Designing a minibinder against a UspA-like protein

A tyrosine on a target helix, flanked by small hydrophobic residues and nearby loops, marks this site on a UspA-like universal stress protein from Coriobacteriia. The binder has 64 residues and meets the site with its first two helices. All structures and outcomes here are computed predictions, and real binding may differ.

Target sequence: MAFNNVLVPYDGSDHSKKALSTAVELVAALPDAKLTALTVVPAYRVETAGSFHDVETQGGVPAGIVEYDQYKQAVQLVLDKAKAEQVESIGDIMAPLGERAIVDAVAESSVVEGIVEYAEKHEVDLIVMGRRGLGAIRAMLGSVSYGVLHSTDISVMTVK

Starting binder: SDAEAARMRTMLEIYIYLVRILKKQGDTVRIKKLIAYMKMQGYGPEALAKIYDVVNSPADDDDQ

This is the structural model for those sequences.
Amino acid sequence: MAFNNVLVPYDGSDHSKKALSTAVELVAALPDAKLTALTVVPAYRVETAGSFHDVETQGGVPAGIVEYDQYKQAVQLVLDKAKAEQVESIGDIMAPLGERAIVDAVAESSVVEGIVEYAEKHEVDLIVMGRRGLGAIRAMLGSVSYGVLHSTDISVMTVK
Amino acid sequence: SDAEAARMRTMLEIYIYLVRILKKQGDTVRIKKLIAYMKMQGYGPEALAKIYDVVNSPADDDDQ
């Protein structure tokens, strides 16, 4: 079995950098495969045809204060900044893959949901994750990787 | 929880951008409403100070 579309959730931690490096080595041996480093920005979603109604219900910001397009613009600016910081943080880790390396960022209220939804939408066939570093404390290590394993049938590799 | 704290930090960055957009439009009424909303959501003095820094900063173009 070959993997063609590998995803690494990335937050700039040492563990996510190690997971990314491991995934680069794997994908380098698979000439037709691509690798995506994904940052999930935990924000209230504005997804495509989504309404400001969804943002308001999640405790984001009431429609009477800002317009939907203003909220969408603000989210996009935060995503652009997150992606730029991610590129800087990654540095040369993905360089061996050339154009097969993709860096992306999405906004989702749940990091687990953001990872799984992205992976399903893009037909990812392997998720490579660090055991720690997708959170600020030791307890966070278990919740994100555990949640991903429980939320999808996509193969998951954990890197220590 | 740590997930809620992370979301609040991200939302603060979004609110900062929203204040910049509203300030460029001269909409001080909605800026005040947004600040009031943030207080209701539990944002403390440190977070609100970042908003006030944007509100009170000189514009890049002083003659806007």

Each mutant is compared with the parent, the best design so far. Changed residues belong to the binder, and the residues they touch belong to the target.

1. What does R7A/Y17V/L18T/Q25Y do to helix 1? Arg7 touches Tyr44 and hydrogen-bonds to the Ser109 backbone, Tyr17 covers Ala74, Leu77 and Val78, Leu18 sits among Val66, Gln70, Tyr71 and Ala74, and Gln25 hydrogen-bonds to Gln70. The mutant scores far below the parent and cannot be placed reliably. Shrinking several interface side chains together probably removes too much contact.

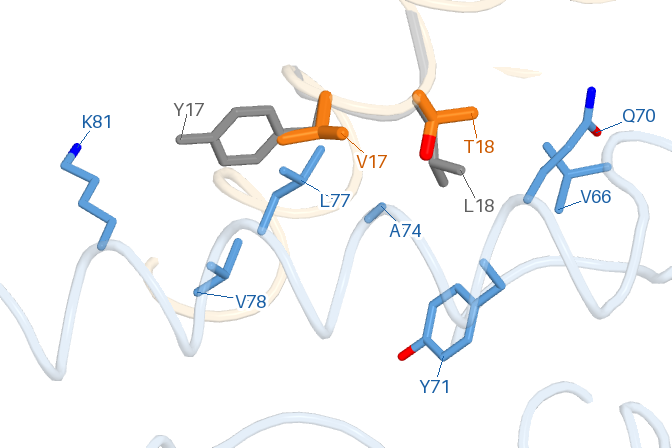
L18T and Y17V overlaid on the parent's pose near target Tyr71 and Ala74, with old side chains gray, new ones orange and target residues blue. The close-ups each come from a single predicted structure, whose polar contacts are dashed; the text follows the consensus of the predictions, so the two can differ.

2. How does R7Y/T10M/Y17F/L34W fare? Besides Arg7 and Tyr17, it replaces Thr10, which lies against Val41, Pro42 and Ala43, and Leu34, which meets Ile65 from helix 2. Binding is predicted to weaken greatly, and no dependable arrangement emerges. Added bulk may crowd the interface, though no single change can be blamed.

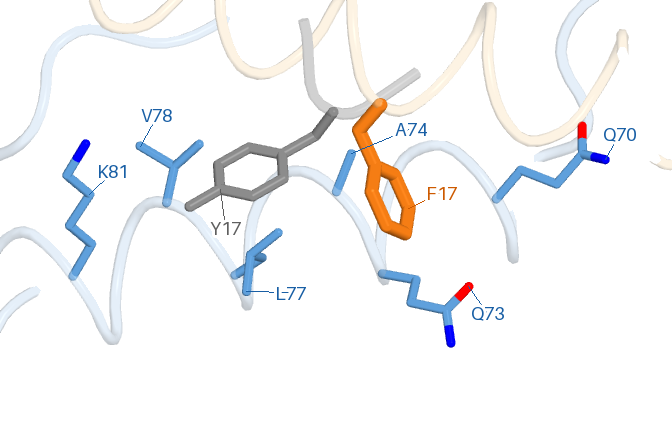
Y17F beside target Ala74, Leu77 and Val78.

3. What follows from Y37M in helix 2? Tyr37 hydrogen-bonds to the Gly59 and Gly60 backbones and rests against Gly60, Val61, Pro62 and Ile65. The change is predicted to be tolerated, and the parent stays. Methionine touches Val55, Val61 and Ile65, and this hydrophobic contact may offset the lost hydrogen bonds.

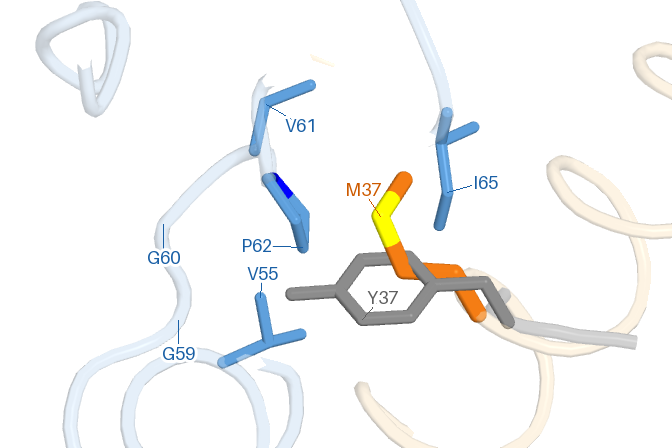
Y37M with target Val55, Gly60, Val61 and Ile65.

4. What about A6L/T10R/Y17S/R30L? Ala6 grazes Pro42, Thr10 meets Val41 to Ala43, and Tyr17 covers the target helix. In helix 2, Arg30 touches Ile65 and forms a salt bridge with Glu67. The set is predicted to be severely damaging, leaving the binder's position uncertain. Crowding at position 10 and the missing salt bridge could both contribute.

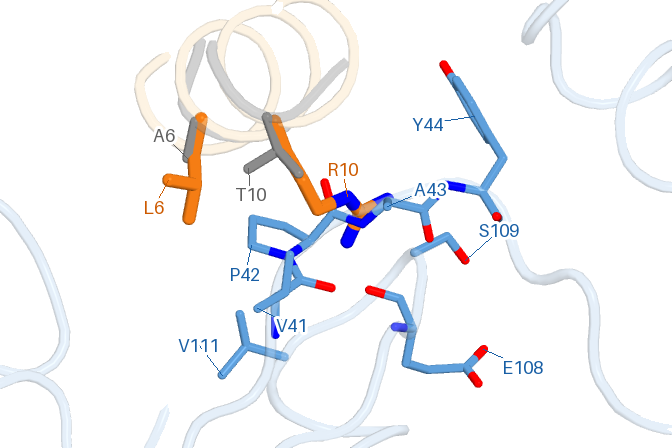
T10R and A6L overlaid on the parent's pose near target Val41, Pro42 and Ala43.

5. How does M11L compare? Met11 reaches from helix 1 to Ala43, Tyr44, Gly60 and Tyr71. This mutant scores below the parent. Leucine only brushes Tyr44, Gly59 and Gly60, suggesting that its shorter, branched side chain cannot follow flexible methionine toward Tyr71.

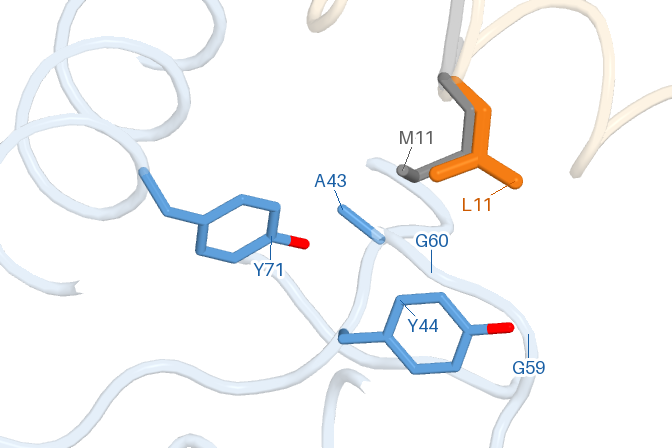
M11L among target Ala43, Tyr44, Gly60 and Tyr71.

6. What happens with R7N? Arg7 lies along Tyr44 and bonds to the Ser109 backbone. The change is predicted to weaken binding. Asparagine touches Pro42 and Tyr44 but seems too short to reach Ser109. A new hydrogen bond from binder Thr10 to the Pro42 backbone apparently does not compensate.

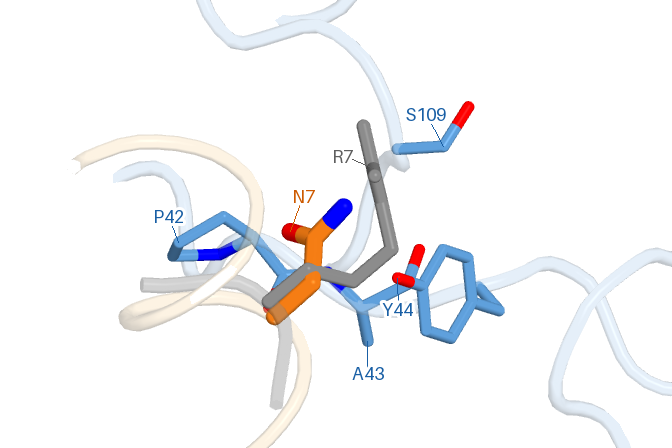
R7N near target Pro42, Tyr44 and Ser109.

7. Does D2E make a difference? Asp2, at the start of helix 1, touches Ile137. The mutant scores about level with the parent and is not kept. Glutamate finds no lasting partner, so that peripheral contact probably contributes little.

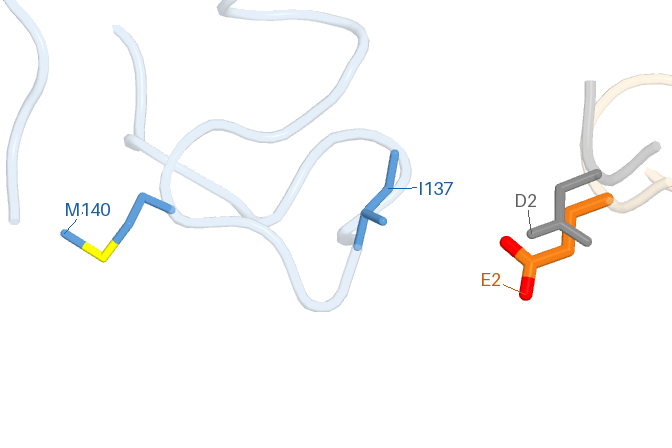
D2E near target Ile137 and Met140.

8. What does an aromatic ring do in R7F? It replaces the arginine that meets Tyr44 and the Ser109 backbone. The swap is predicted to be tolerated, leaving the parent in place. Phenylalanine lies against Pro42, Ala43, Tyr44 and Ser109, plausibly trading the hydrogen bond for broader surface contact.

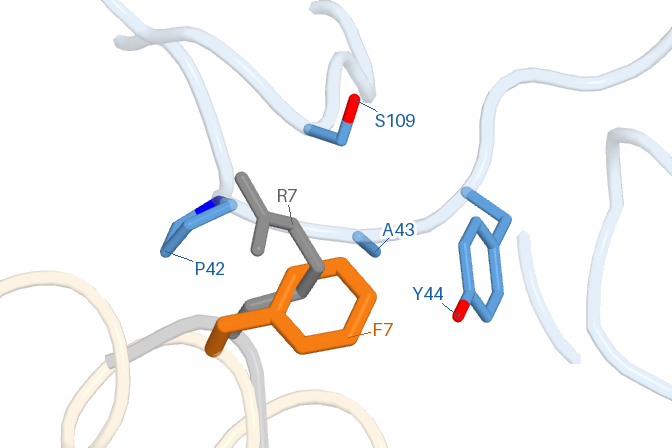
R7F with target Pro42, Ala43, Tyr44 and Ser109.

9. And the larger ring of R7W? Arg7's contacts with Tyr44 and Ser109 are again at stake. This change is predicted to be damaging. Tryptophan touches the same residues as phenylalanine, so the contacts do not explain the difference.

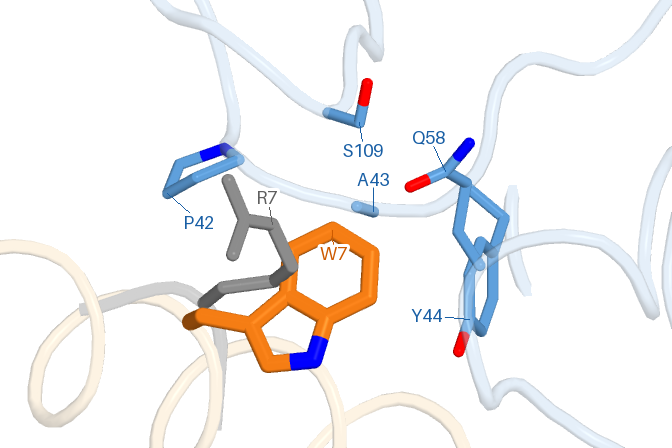
R7W with target Pro42, Tyr44, Gln58 and Ser109.

10. What comes of A6I/M11L/E13D/Y15F in helix 1? Ala6 grazes Pro42, Met11 reaches Tyr71, Glu13 pairs with Lys81, and Tyr15 touches Val61 and bonds to the Gly60 backbone. The mutant scores far below the parent. Ile6 meets Pro42 and Phe15 keeps Val61, but Leu11 and Asp13 hardly reach the target, and the salt bridge and hydrogen bond vanish. M11L, unfavorable alone, probably explains part of the drop.

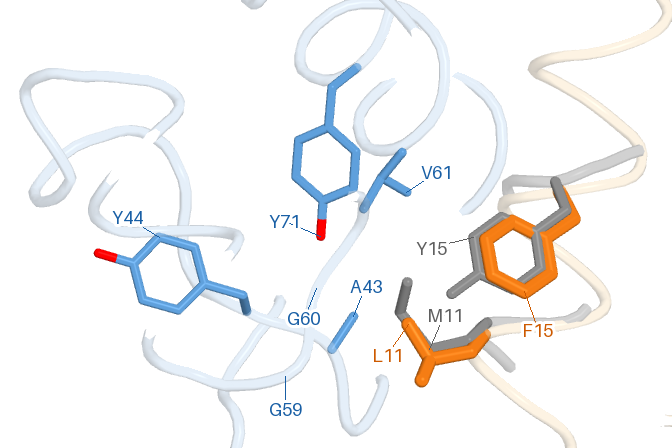
M11L and Y15F near target Gly60, Val61 and Tyr71.

11. What does a charge do in I14E? Ile14, midway along helix 1, nestles against Tyr71, Val75 and Val78. The change is predicted to weaken binding sharply, and the binder has no reliable placement. A carboxylate here would likely have to shed water without finding a charged partner in this hydrophobic patch.

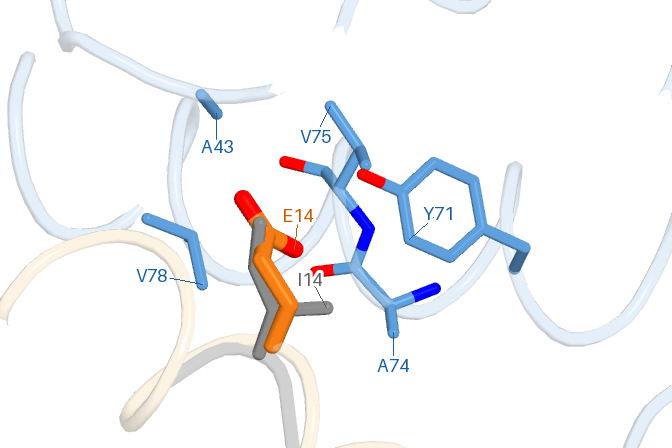
I14E overlaid on the parent's pose beside target Tyr71, Val75 and Val78.

12. How does helix 2 take L34N? Leu34 leans on Ile65. The mutant scores below the parent. Asparagine still touches Ile65, while binder Tyr37 loses Val61. A polar amide is probably a poorer partner than leucine for this hydrophobic surface.

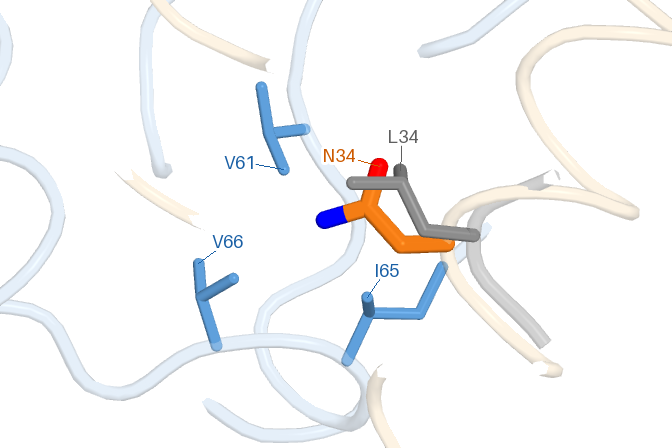
L34N near target Val61, Ile65 and Val66.

13. What about K33I next door? Lys33 also rests against Ile65. The change is predicted to be damaging. Isoleucine keeps that contact and nothing else is lost, so the contacts offer no explanation.

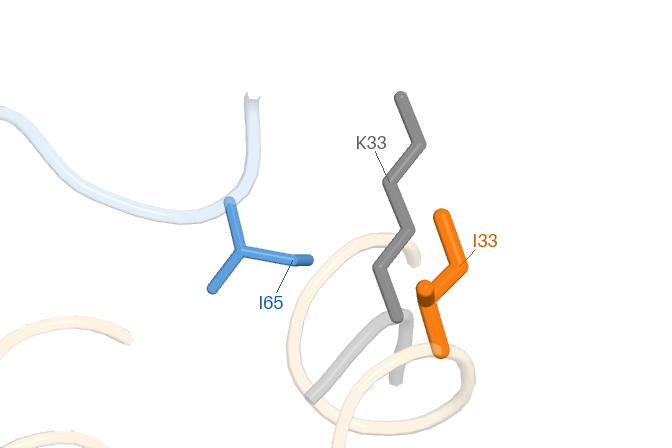
K33I beside target Ile65.

14. How do the changes in D2E/R7F/Q25M/R30L combine? Asp2 touches Ile137, Arg7 meets Tyr44 and Ser109, Gln25 bonds to Gln70, and Arg30 pairs with Glu67. Together they are predicted to weaken binding. The binder sits differently, with Phe7 at Lys81, Met25 at Pro62 and Leu30 around Tyr44. Since D2E and R7F are each tolerated alone, the polar contacts of Gln25 and Arg30 may help set the orientation.

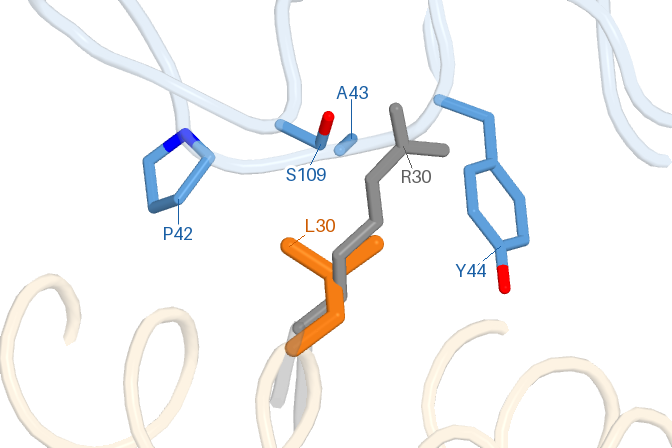
R30L near target Pro42, Tyr44 and Ser109, with the parent overlaid on the new pose.

15. What results from D2P/T10S/R20K/Q41E? Asp2 touches Ile137, Thr10 meets Val41 to Ala43, Arg20 has no regular partner, and Gln41 in helix 2 skims Gly59. The mutant scores above the parent and replaces it. Ser10 touches Pro42, Glu41 grazes Tyr44, and Pro2 and Lys20 make no lasting contact. Binder Ile21 gains Ala74 and Arg30 adds contact with Glu67, while Tyr15 loses its hydrogen bond and Lys33 slips off Ile65. The helices may settle more comfortably, but no one change earns the credit.

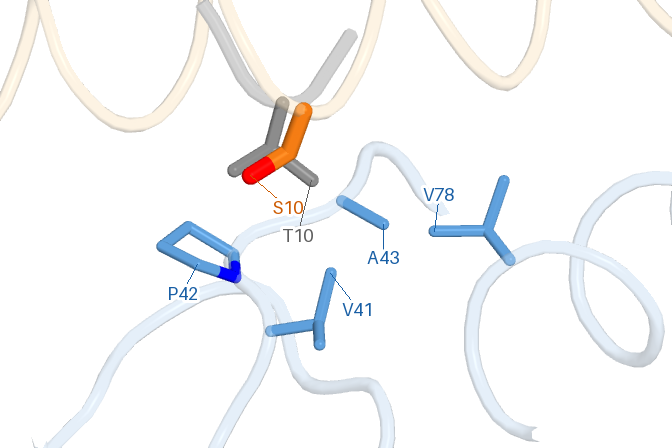
T10S beside target Val41, Pro42 and Ala43.

16. How does this parent respond to Y15V/Y17E/K33I/E41V? Tyr15 touches Val61 and Tyr17 covers Ala74, Leu77 and Val78, while Lys33 and Glu41 skim Ile65 and Tyr44 respectively. The combination is predicted to be very damaging. The binder shifts, bringing Ile33 to Gln70, Gln73 and Ala74, and Val41 to Pro42 and Ala43, with Val15 and Glu17 scarcely engaged. The new hydrophobic residues on helix 2 may encourage a competing arrangement.

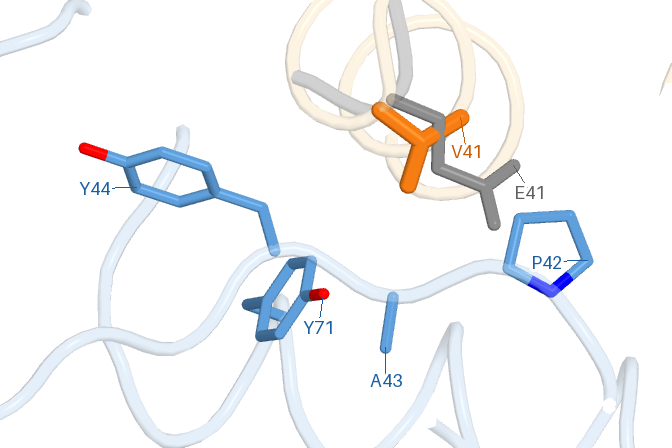
E41V near target Pro42 and Ala43, with the parent overlaid on the new pose.

17. Where does Y15L/Y17L/L18M/I21Q lead? Tyr15 meets Val61, Tyr17 and Leu18 lie along the target helix, and Ile21 touches Gln73 and Ala74. The mutant scores below the parent. Leu15 loses Val61, Leu17 misses Val78, Met18 keeps only Val66 and Tyr71, and Gln21 moves to Gln70. Thinner hydrophobic contact along helix 1 is a likely cause.

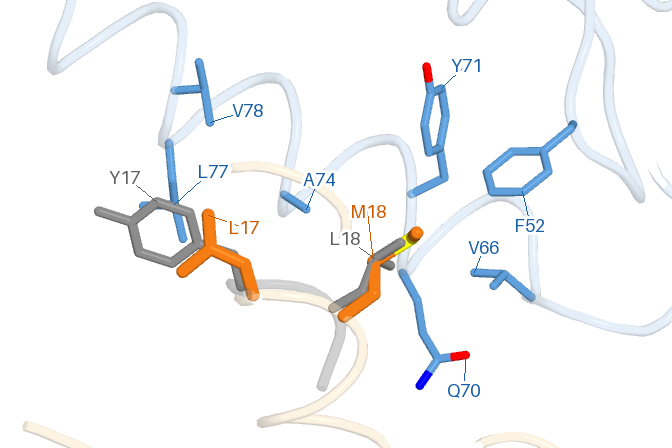
L18M and Y17L with target Val66, Tyr71, Ala74 and Leu77.

18. What is the effect of S10V/Y17L/L34F/Y37I? Ser10 touches Pro42, Tyr17 the target helix and Leu34 Ile65, while Tyr37 bonds to the Gly60 backbone and meets Val61, Pro62 and Ile65. Binding is predicted to weaken greatly. Val10 and Phe34 widen their contacts, but Leu17 loses Val78 and Ile37 loses Gly60 and Val61. Binder Gln25 also gives up its bond to Gln70, so the altered shapes may disturb the fit more widely.

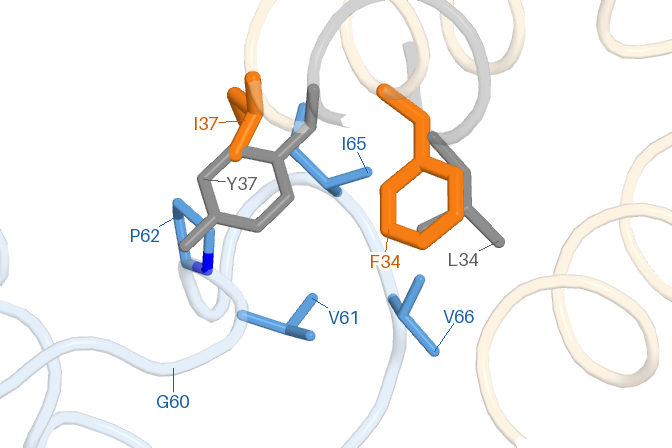
Y37I and L34F near target Gly60, Val61, Pro62 and Ile65.

19. What does Y17E do alone? Tyr17 lies over Ala74, Leu77 and Val78. The change is predicted to be advantageous and is kept. Glutamate retains Ala74 and Leu77 and takes over the salt bridge to Lys81 from binder Glu13. Its methylenes plausibly suit the hydrophobic edge while its charge suits the lysine, even with binder Lys20 now close to that like charge. The drop in mutant 16 therefore probably depends on the accompanying changes.

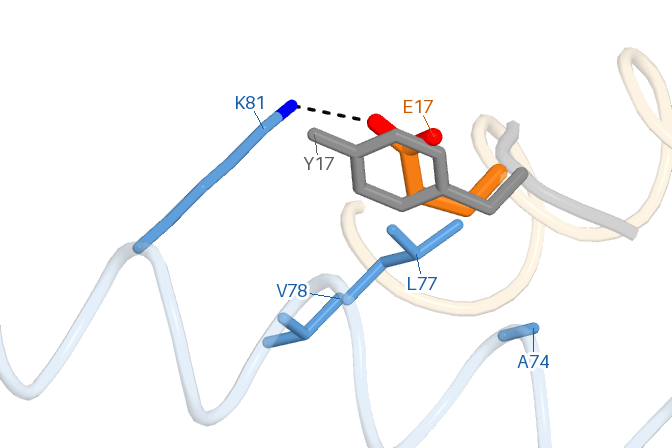
Y17E with target Ala74, Leu77, Val78 and Lys81.

The best design is mutant 19, which carries D2P/T10S/Y17E/R20K/Q41E and scores far above the start.

Final binder: SPAEAARMRSMLEIYIELVKILKKQGDTVRIKKLIAYMKMEGYGPEALAKIYDVVNSPADDDDQ

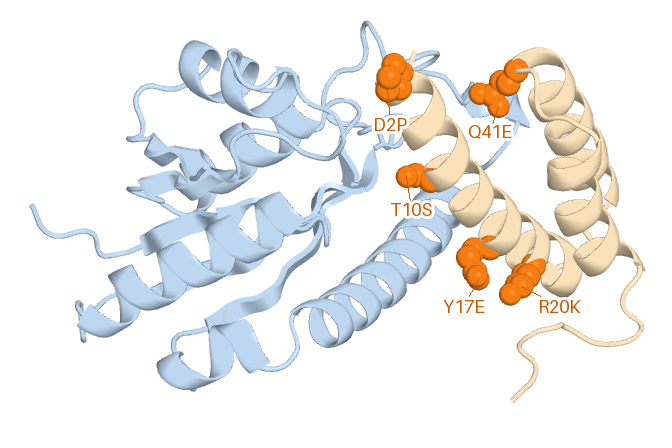
The final complex, with the target pale blue, the binder pale orange and side chains that differ from the start as orange spheres.

What does this target want from a binder? The predictions favor a hydrophobic core on helix 1, with flexible Met11, Ile14 and Leu18 around target Tyr71, and Ile21 continuing the stripe. At its edge, position 17 does better with glutamate, which reaches target Lys81, than with tyrosine. Position 7 suits arginine or phenylalanine, spanning target Tyr44 and Ser109. On helix 2, the predictions favor leucine at 34 and tyrosine or methionine at 37 against target Ile65. Binder Gln25 and Arg30 seem worth keeping as polar partners for target Gln70 and Glu67.

The predictions argue against a buried carboxylate at binder position 14, leucine at 11, asparagine at 7 or 34, tryptophan at 7 and isoleucine at 33. They also discourage replacing several well-engaged residues at once, which can unseat the binder and hide a useful change.